Designing a minibinder against MliC from Phenylobacterium

The surface that the binder covers is made of several strands and the loops beside them. It belongs to an MliC family protein from an unclassified Phenylobacterium, and the sequence shown may be one domain of that protein. The binder is a helical chain of 77 residues.

Target sequence: MRLLTLTLGLALCACASTPPLDRPAAVLHCENGETVEAGYAGNIAVVRYKNRRHEMRVAMSASGARYIGDGMQWWTKGFDQGTIAPLPPGETIATEGLVTCKAGPPPPGPTPDS

Starting binder: SSMTLKESIEILRKIIKEEKDPEVRREARDALEFFQYLLERAEASGGDGEEEKFESAFAAFLKMADPRIERLYRRLQ

The two are predicted to dock like this:
């Protein structure tokens, strides 16, 4: 008589980690010559800027979506425009060093028939 | 023109009263709540420097907002 019920070890392996940046994540070109690669999941944004990865959480915003965390602010309007800035410790909004970034234009379509 | 944060907030109140489009009104109301919070922080710090910082955030908001908000803001200031 076998009564070895393998009780599934309740592995609450923390799956609450931040999502990685997706390769098709938005790539935006900034007015300072840098780029932003941004990916989103729920209330989280992951942004690569100046070769550093920043995980941010959604914050109160006046317009669009604003993310703060890891000493940075990423304030978006849709998926094709945003403003990146450093967020000093203890501040809830970045007001200096705001850099506007935009997705590249779509490739030009075929020339329309005349 | 150079407007204080307090003056900009009062214009947002007027926009909320006058604007009929519910999406534009909602954006203006969200902005009002946000900038009221920032004004309270500036006043608690007791400094003109804090308010000037938050005026830059208001300018960024106007650039990203629905264009009808910016047009009304200019007309009402």
């Amino acid at each position: 008589m076998r009564l070895l019920t393998l009780t599934l070890g309740l592995a609450l392996c923390a799956c609450a980690s931040t999502p990685p940046l997706d390769r098709p994540a938005a790539v935006l070109h900034c007015e300072n010559g840098e780029t932003v690669e941004a990916g989103y999941a729920g209330n989280i944004a992951v942004v690569r800027y100046k070769n550093r990865r920043h995980e941010m959480r959604v914050a109160m915003s006046a317009s669009g979506a604003r993310y703060i965390g890891d000493g940075m602010q990423w304030w978006t309007k849709g998926f094709d425009q945003g403003t990146i800035a450093p967020l000093p410790p203890g501040e809830t909004i970045a007001t200096e060093g705001l850099v506007t970034c935009k997705a590249g234009p779509p490739p030009p379509g075929p020339t329309p028939d005349s | 023109s150079s407007m204080t944060l307090k003056e900009s907030i009062e214009i947002l109140r007027k926009i909320i009263k006058e604007e009929k489009d519910p999406e534009v009104r909602r954006e203006a109301r969200d902005a009002l709540e946000f900038f009221q919070y920032l004004l309270e922080r500036a006043e608690a710090s007791g400094g003109d420097g804090e308010e000037e910082k938050f005026e830059s955030a208001f300018a960024a908001f106007l650039k990203m907002a629905d264009p009808r908000i910016e047009r009304l803001y200019r007309r009402l200031q």

On the target, the strands contribute R66, W75 to K77, Q81 to T83 and T100, while the loops contribute M60 to G64, G90 to T95 and L98. Every structure and outcome here is computed, and none has been checked by experiment. Each trial makes one or more replacements in the best design so far, called the template, and is compared with it. The first template is the starting binder, which has no reliably predicted position on the target.

Trial 1. S56→A removes a hydroxyl from the binder's third helix, where the serine has no assignable target partner. The variant performs about as well as the template in silico and is not kept. Its placement is just as uncertain, so the result says little about what position 56 would need in a settled complex.

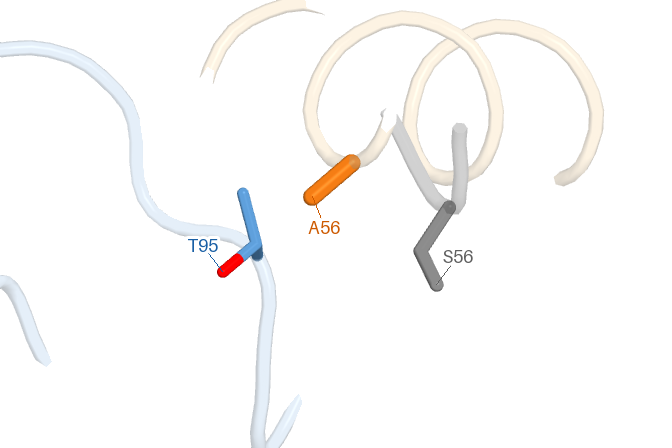
S56→A near target T95, with the old side chain in gray, the new one in orange and target residues in blue. Here and below, any dashes link polar atoms that lie close in one sampled model; the text counts only contacts that most of the models share.

Trial 2. F34→Y adds a hydroxyl to an aromatic ring in the second helix, and R41→N swaps a long cation in the same helix for a short amide. Neither original residue has a dependable contact. The pair underperforms in silico and is dropped. No settled binding mode appears, and the loss cannot be divided between the two replacements.

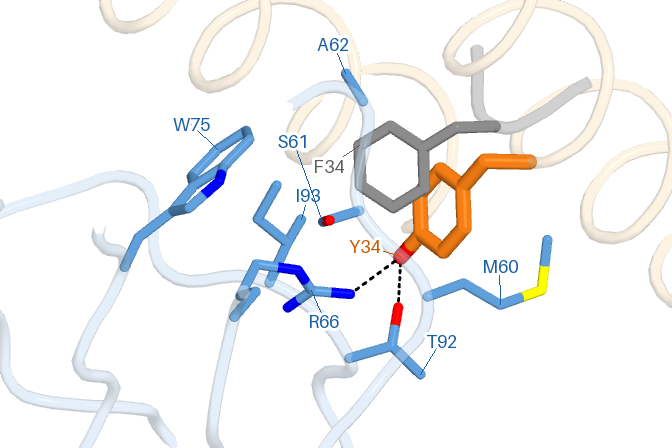
F34→Y with target M60, S61, A62, R66, W75, T92 and I93.

Trial 3. F34→G and R41→P alter the second helix, while K53→Y alters the loop after it. What the old side chains touch is unknown. In silico this variant underperforms, and its position remains unresolved. Glycine and proline both tend to destabilize helices, which may contribute, although neither is tested alone.

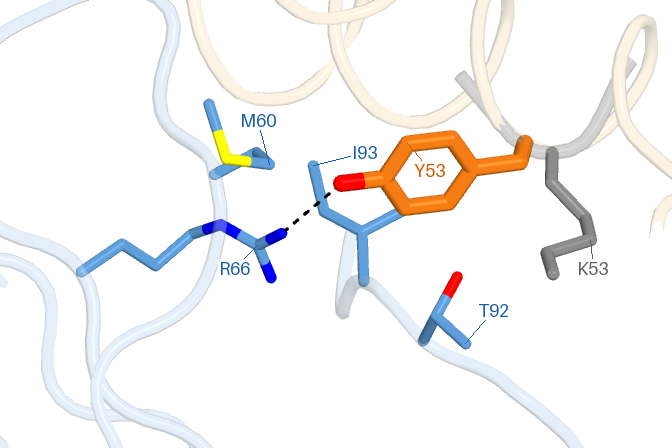
K53→Y with target M60, R66, T92 and I93, the old binder laid onto the new pose.

Trial 4. D30→E lengthens an acid in the second helix, F54→L removes a ring from the loop, and M64→E puts a charge in the third helix. None of the three original residues has an established partner. The template stays, since the combination underperforms in silico. Giving up two large nonpolar side chains could be costly, but there is no trustworthy interface against which to check that idea.

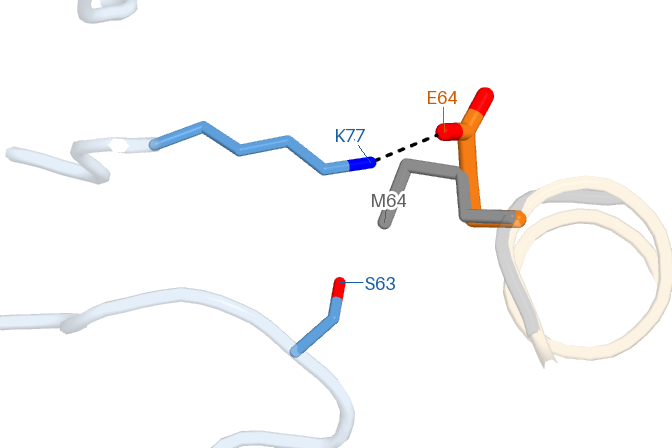
M64→E near target S63 and K77, the old binder laid onto the new pose.

Trial 5. F34→Y and F35→H make two adjacent rings in the second helix more polar. Neither phenylalanine can yet be matched to a target residue. The variant underperforms in silico and still lacks a definite placement. All three variants that alter F34 have now lost ground, which hints at a role for it, though each carries other replacements.

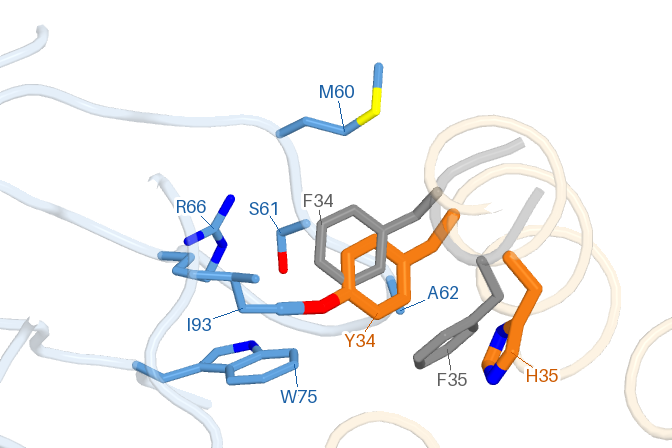
F34→Y and F35→H with target M60, S61, A62, R66, W75 and I93.

Trial 6. S56→Q puts a longer polar side chain in the third helix, in place of a serine with no known contact. Performance in silico is essentially unchanged, and the serine stays. As with alanine, the binder finds no clear place on the target.

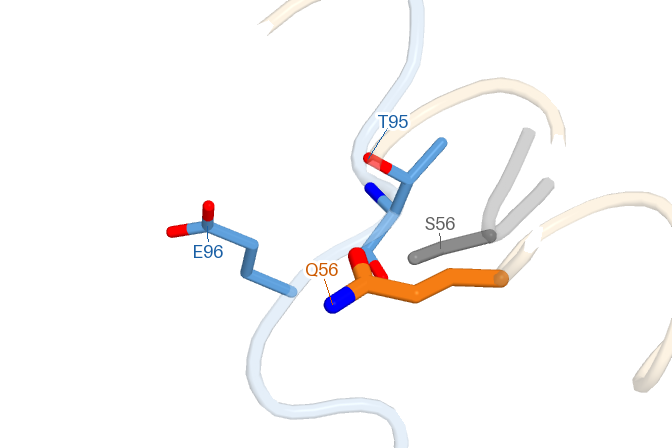
S56→Q near target T95 and E96.

Trial 7. E27→K reverses a charge in the second helix, where the glutamate's partners are undetermined. This single replacement underperforms in silico. Glutamate is therefore preferred to lysine here, but the complex is too uncertain to show why.

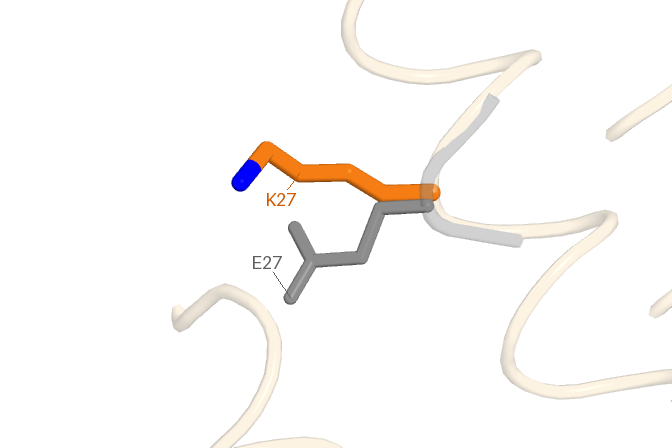
E27→K, the old binder laid onto the new pose, with no target residue close enough to be drawn.

Trial 8. K53→R keeps the positive charge of a binder loop residue that has no defined contact. The variant runs level with the template in silico and is not adopted. Exchanging an amine for a guanidinium group leaves the docking unsettled.

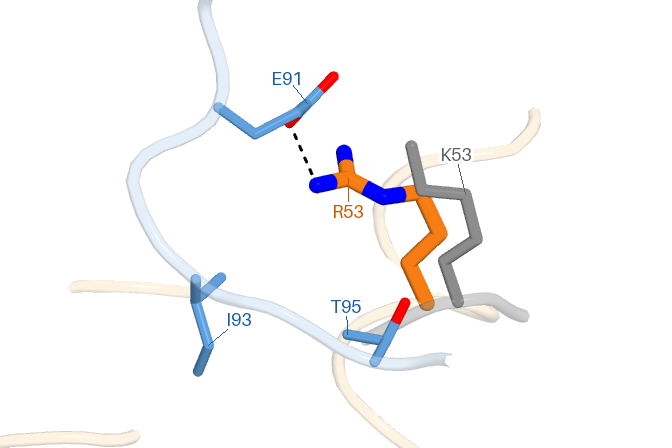
K53→R near target E91, I93 and T95.

Trial 9. M64→A cuts a long, flexible side chain in the third helix down to a methyl group. The methionine has no identifiable partner at this stage. In silico, the alanine variant underperforms. No contacts can be read from it, but together with trial 4 it suggests that the methionine's nonpolar bulk is useful.

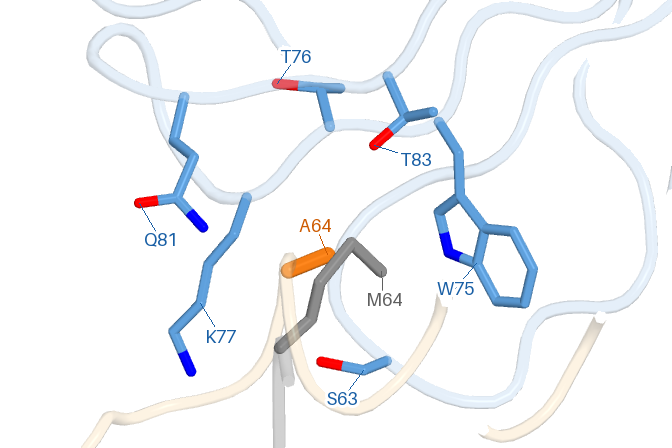
M64→A with target S63, W75, T76, K77, Q81 and T83.

Trial 10. F34→V and R41→Y in the second helix accompany F54→L in the loop, removing two rings and adding one. The old residues have no dependable contacts. This set underperforms in silico and is discarded, again with no firm placement. Valine's poor fit to helices and the loss of aromatic surface are both possible causes.

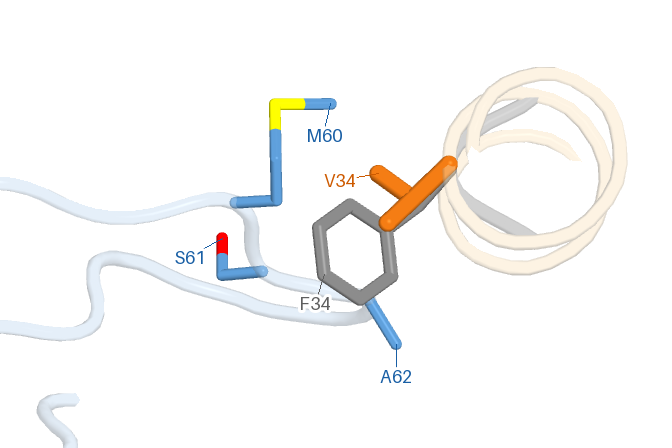
F34→V with target M60, S61 and A62, the old binder laid onto the new pose.

Trial 11. Y37→W enlarges a ring in the second helix, and S45→R adds a long cation farther along it. Neither old residue has an assignable partner. The variant outperforms the template in silico by a wide margin, and both replacements are carried forward. The binder now takes up a well-defined position, with W37 lying against target M60 and T92, while R45 makes no lasting contact. The broad indole plausibly anchors the helix by covering nonpolar atoms from two target loops. That points to W37, although the trial does not separate it from R45.

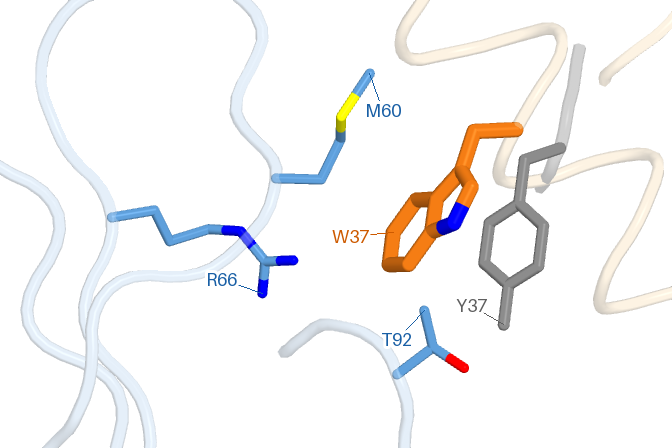
Y37→W with target M60, R66 and T92.

Trial 12. D30→E and A31→G alter two second-helix residues that only graze target A62. F54→Y adds a hydroxyl to a loop ring that rests on target T92 and I93. Together they outperform the template in silico, and all three are kept. E30 and G31 still just brush A62, and Y54 retains I93 but leaves T92. These contacts do not explain the gain. D30→E also appeared in the unsuccessful trial 4, with different companions on a different template, so its own effect is unknown.

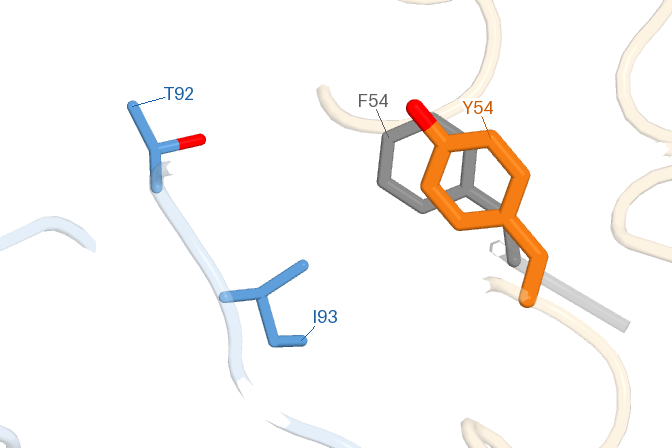
F54→Y with target T92 and I93.

Trial 13. S56→A is made on the current template, where this third-helix serine sits against target T95. The variant underperforms heavily in silico and is dropped. A56 makes only glancing contact with target T95 and L98. Elsewhere, binder K53 and Y54 reach target T95, binder F61 meets target S63, and binder M64 loses target T83. The serine may help seat the helix against this polar loop. The same replacement made little difference in trial 1, perhaps because there was no settled interface to disturb.

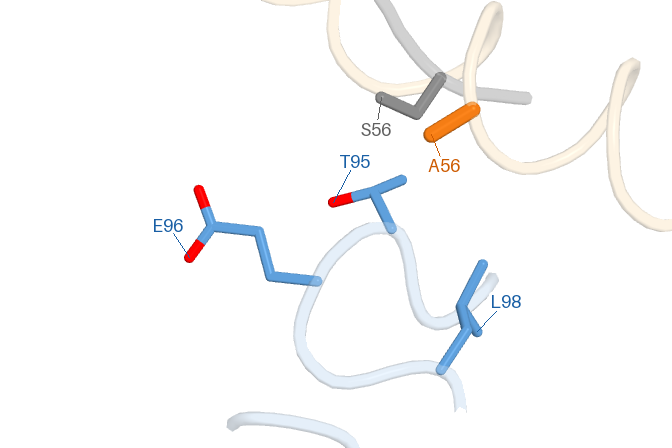
S56→A with target T95, E96 and L98.

Trial 14. R71→E reverses a charge in the fourth helix, at a residue with no persistent target contact. It underperforms in silico, so the arginine remains. The glutamate has no steady partner either. Any cause is probably indirect, such as a changed balance of charges within the binder.

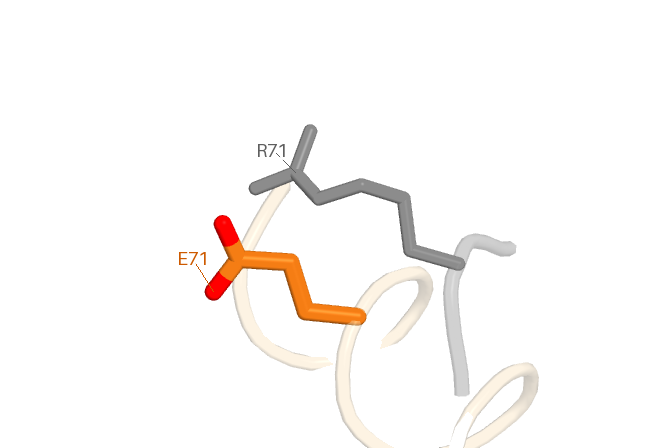
R71→E, with no target residue close enough to be drawn.

Trial 15. S8→A removes a hydroxyl from the first helix, where the serine makes no regular contact with the target. In silico the variant strongly outperforms the template and takes its place. A8 also stays out of the interface, but other contacts shift. Binder L38 gains target T92, and binder K53 and Y54 gain target T95. Binder R41 loses its hydrogen bond to target T92, while binder M64 loses both a backbone hydrogen bond to target K77 and its contact with target T83.

Alanine favors helices more than serine does and may steady the fold that presents the binding face. The new T95 contacts are an unlikely explanation on their own, since they also appeared with the large loss in trial 13.

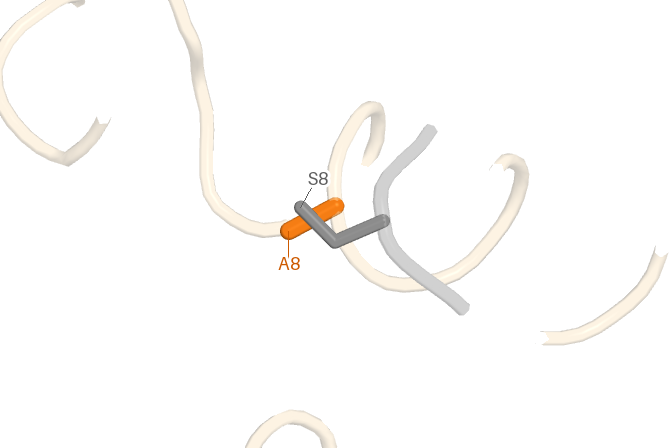
S8→A, with no target residue close enough to be drawn.

Trial 16. E27→L replaces a second-helix glutamate that hydrogen bonds to target S63. M64→I replaces a third-helix methionine lying across target S63, W75, T76 and K77. The pair underperforms in silico and is not kept. L27 cannot form the hydrogen bond and scarcely reaches S63, whereas I64 keeps all four neighbors and adds a backbone hydrogen bond to K77. Binder F61 gains target W75 and binder K63 gains a backbone hydrogen bond to target Q81, but binder S56 loses target L98.

Losing the glutamate's hydrogen bond is a plausible cause, consistent with the result for lysine in trial 7. The stiffer, branched isoleucine may also fit less well than methionine.

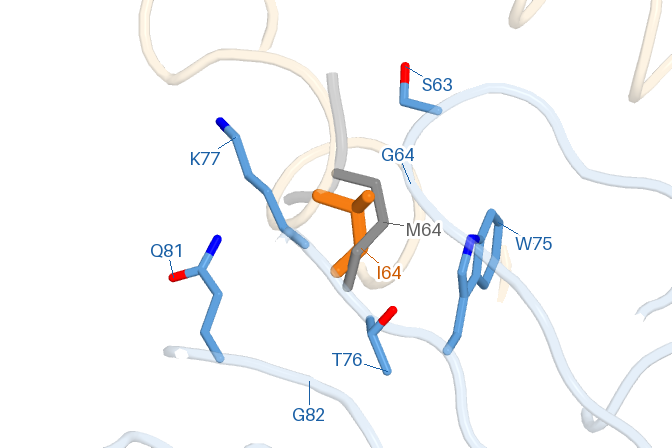
M64→I with target S63, G64, W75, T76, K77, Q81 and G82.

Trial 17. A60→G and F61→Y alter third-helix residues that rest on target W75 and A62, respectively. A65→K alters the following loop, where the alanine makes a backbone hydrogen bond with target K77. The variant underperforms severely in silico, and the template stands. The binder no longer has a dependable position on the target. Glycine may loosen the helix and uncover W75, the tyrosine hydroxyl may crowd the interface, and the lysine may be repelled by K77. The trial cannot distinguish among these.

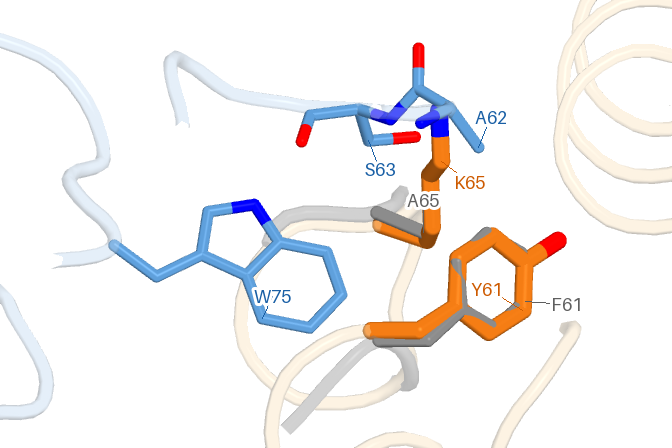
A65→K and F61→Y with target A62, S63 and W75, the variant laid onto the earlier design's pose.

The best design overall is the one from trial 15, carrying S8→A, D30→E, A31→G, Y37→W, S45→R and F54→Y. It far outperforms the starting binder in silico, and its interface is predicted with confidence.

Final binder: SSMTLKEAIEILRKIIKEEKDPEVRREAREGLEFFQWLLERAEARGGDGEEEKYESAFAAFLKMADPRIERLYRRLQ

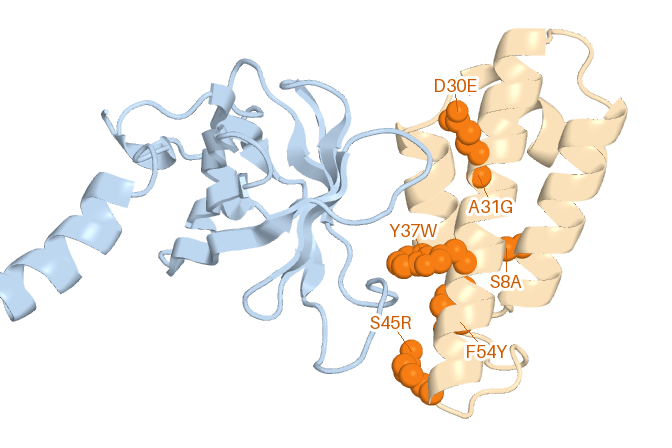
The whole final complex, with the target in pale blue, the binder in pale orange and the side chains that differ from the start as orange spheres.

The predictions favor a nonpolar center built from the binder's second and third helices. F34 spans target M60, S61, A62, R66, W75 and I93, and W37 covers target M60 and T92, so large aromatic side chains suit both positions. Binder L38, Y54 and A57 gather around target I93. On the third helix, the small A60 meets target W75, F61 meets target A62, and the long, flexible M64 stretches over target S63 and W75 to K77.

Around this center, the modelled complex uses polar side chains. Binder E27 hydrogen bonds to target S63, binder K63 to target T100, and binder R45 to the backbone of target G90. Binder K53 forms a salt bridge with target E91, and binder A65 makes a backbone hydrogen bond with target K77. Serine is favored over alanine at binder position 56, which ends up against target L98. Away from the interface, alanine is favored at position 8.

The predictions argue against reversing the charge of binder E27 or R71, and against trimming S56 or M64 to alanine. They also discourage replacing F34 or disturbing A60, F61 and A65, though that evidence comes only from combined replacements.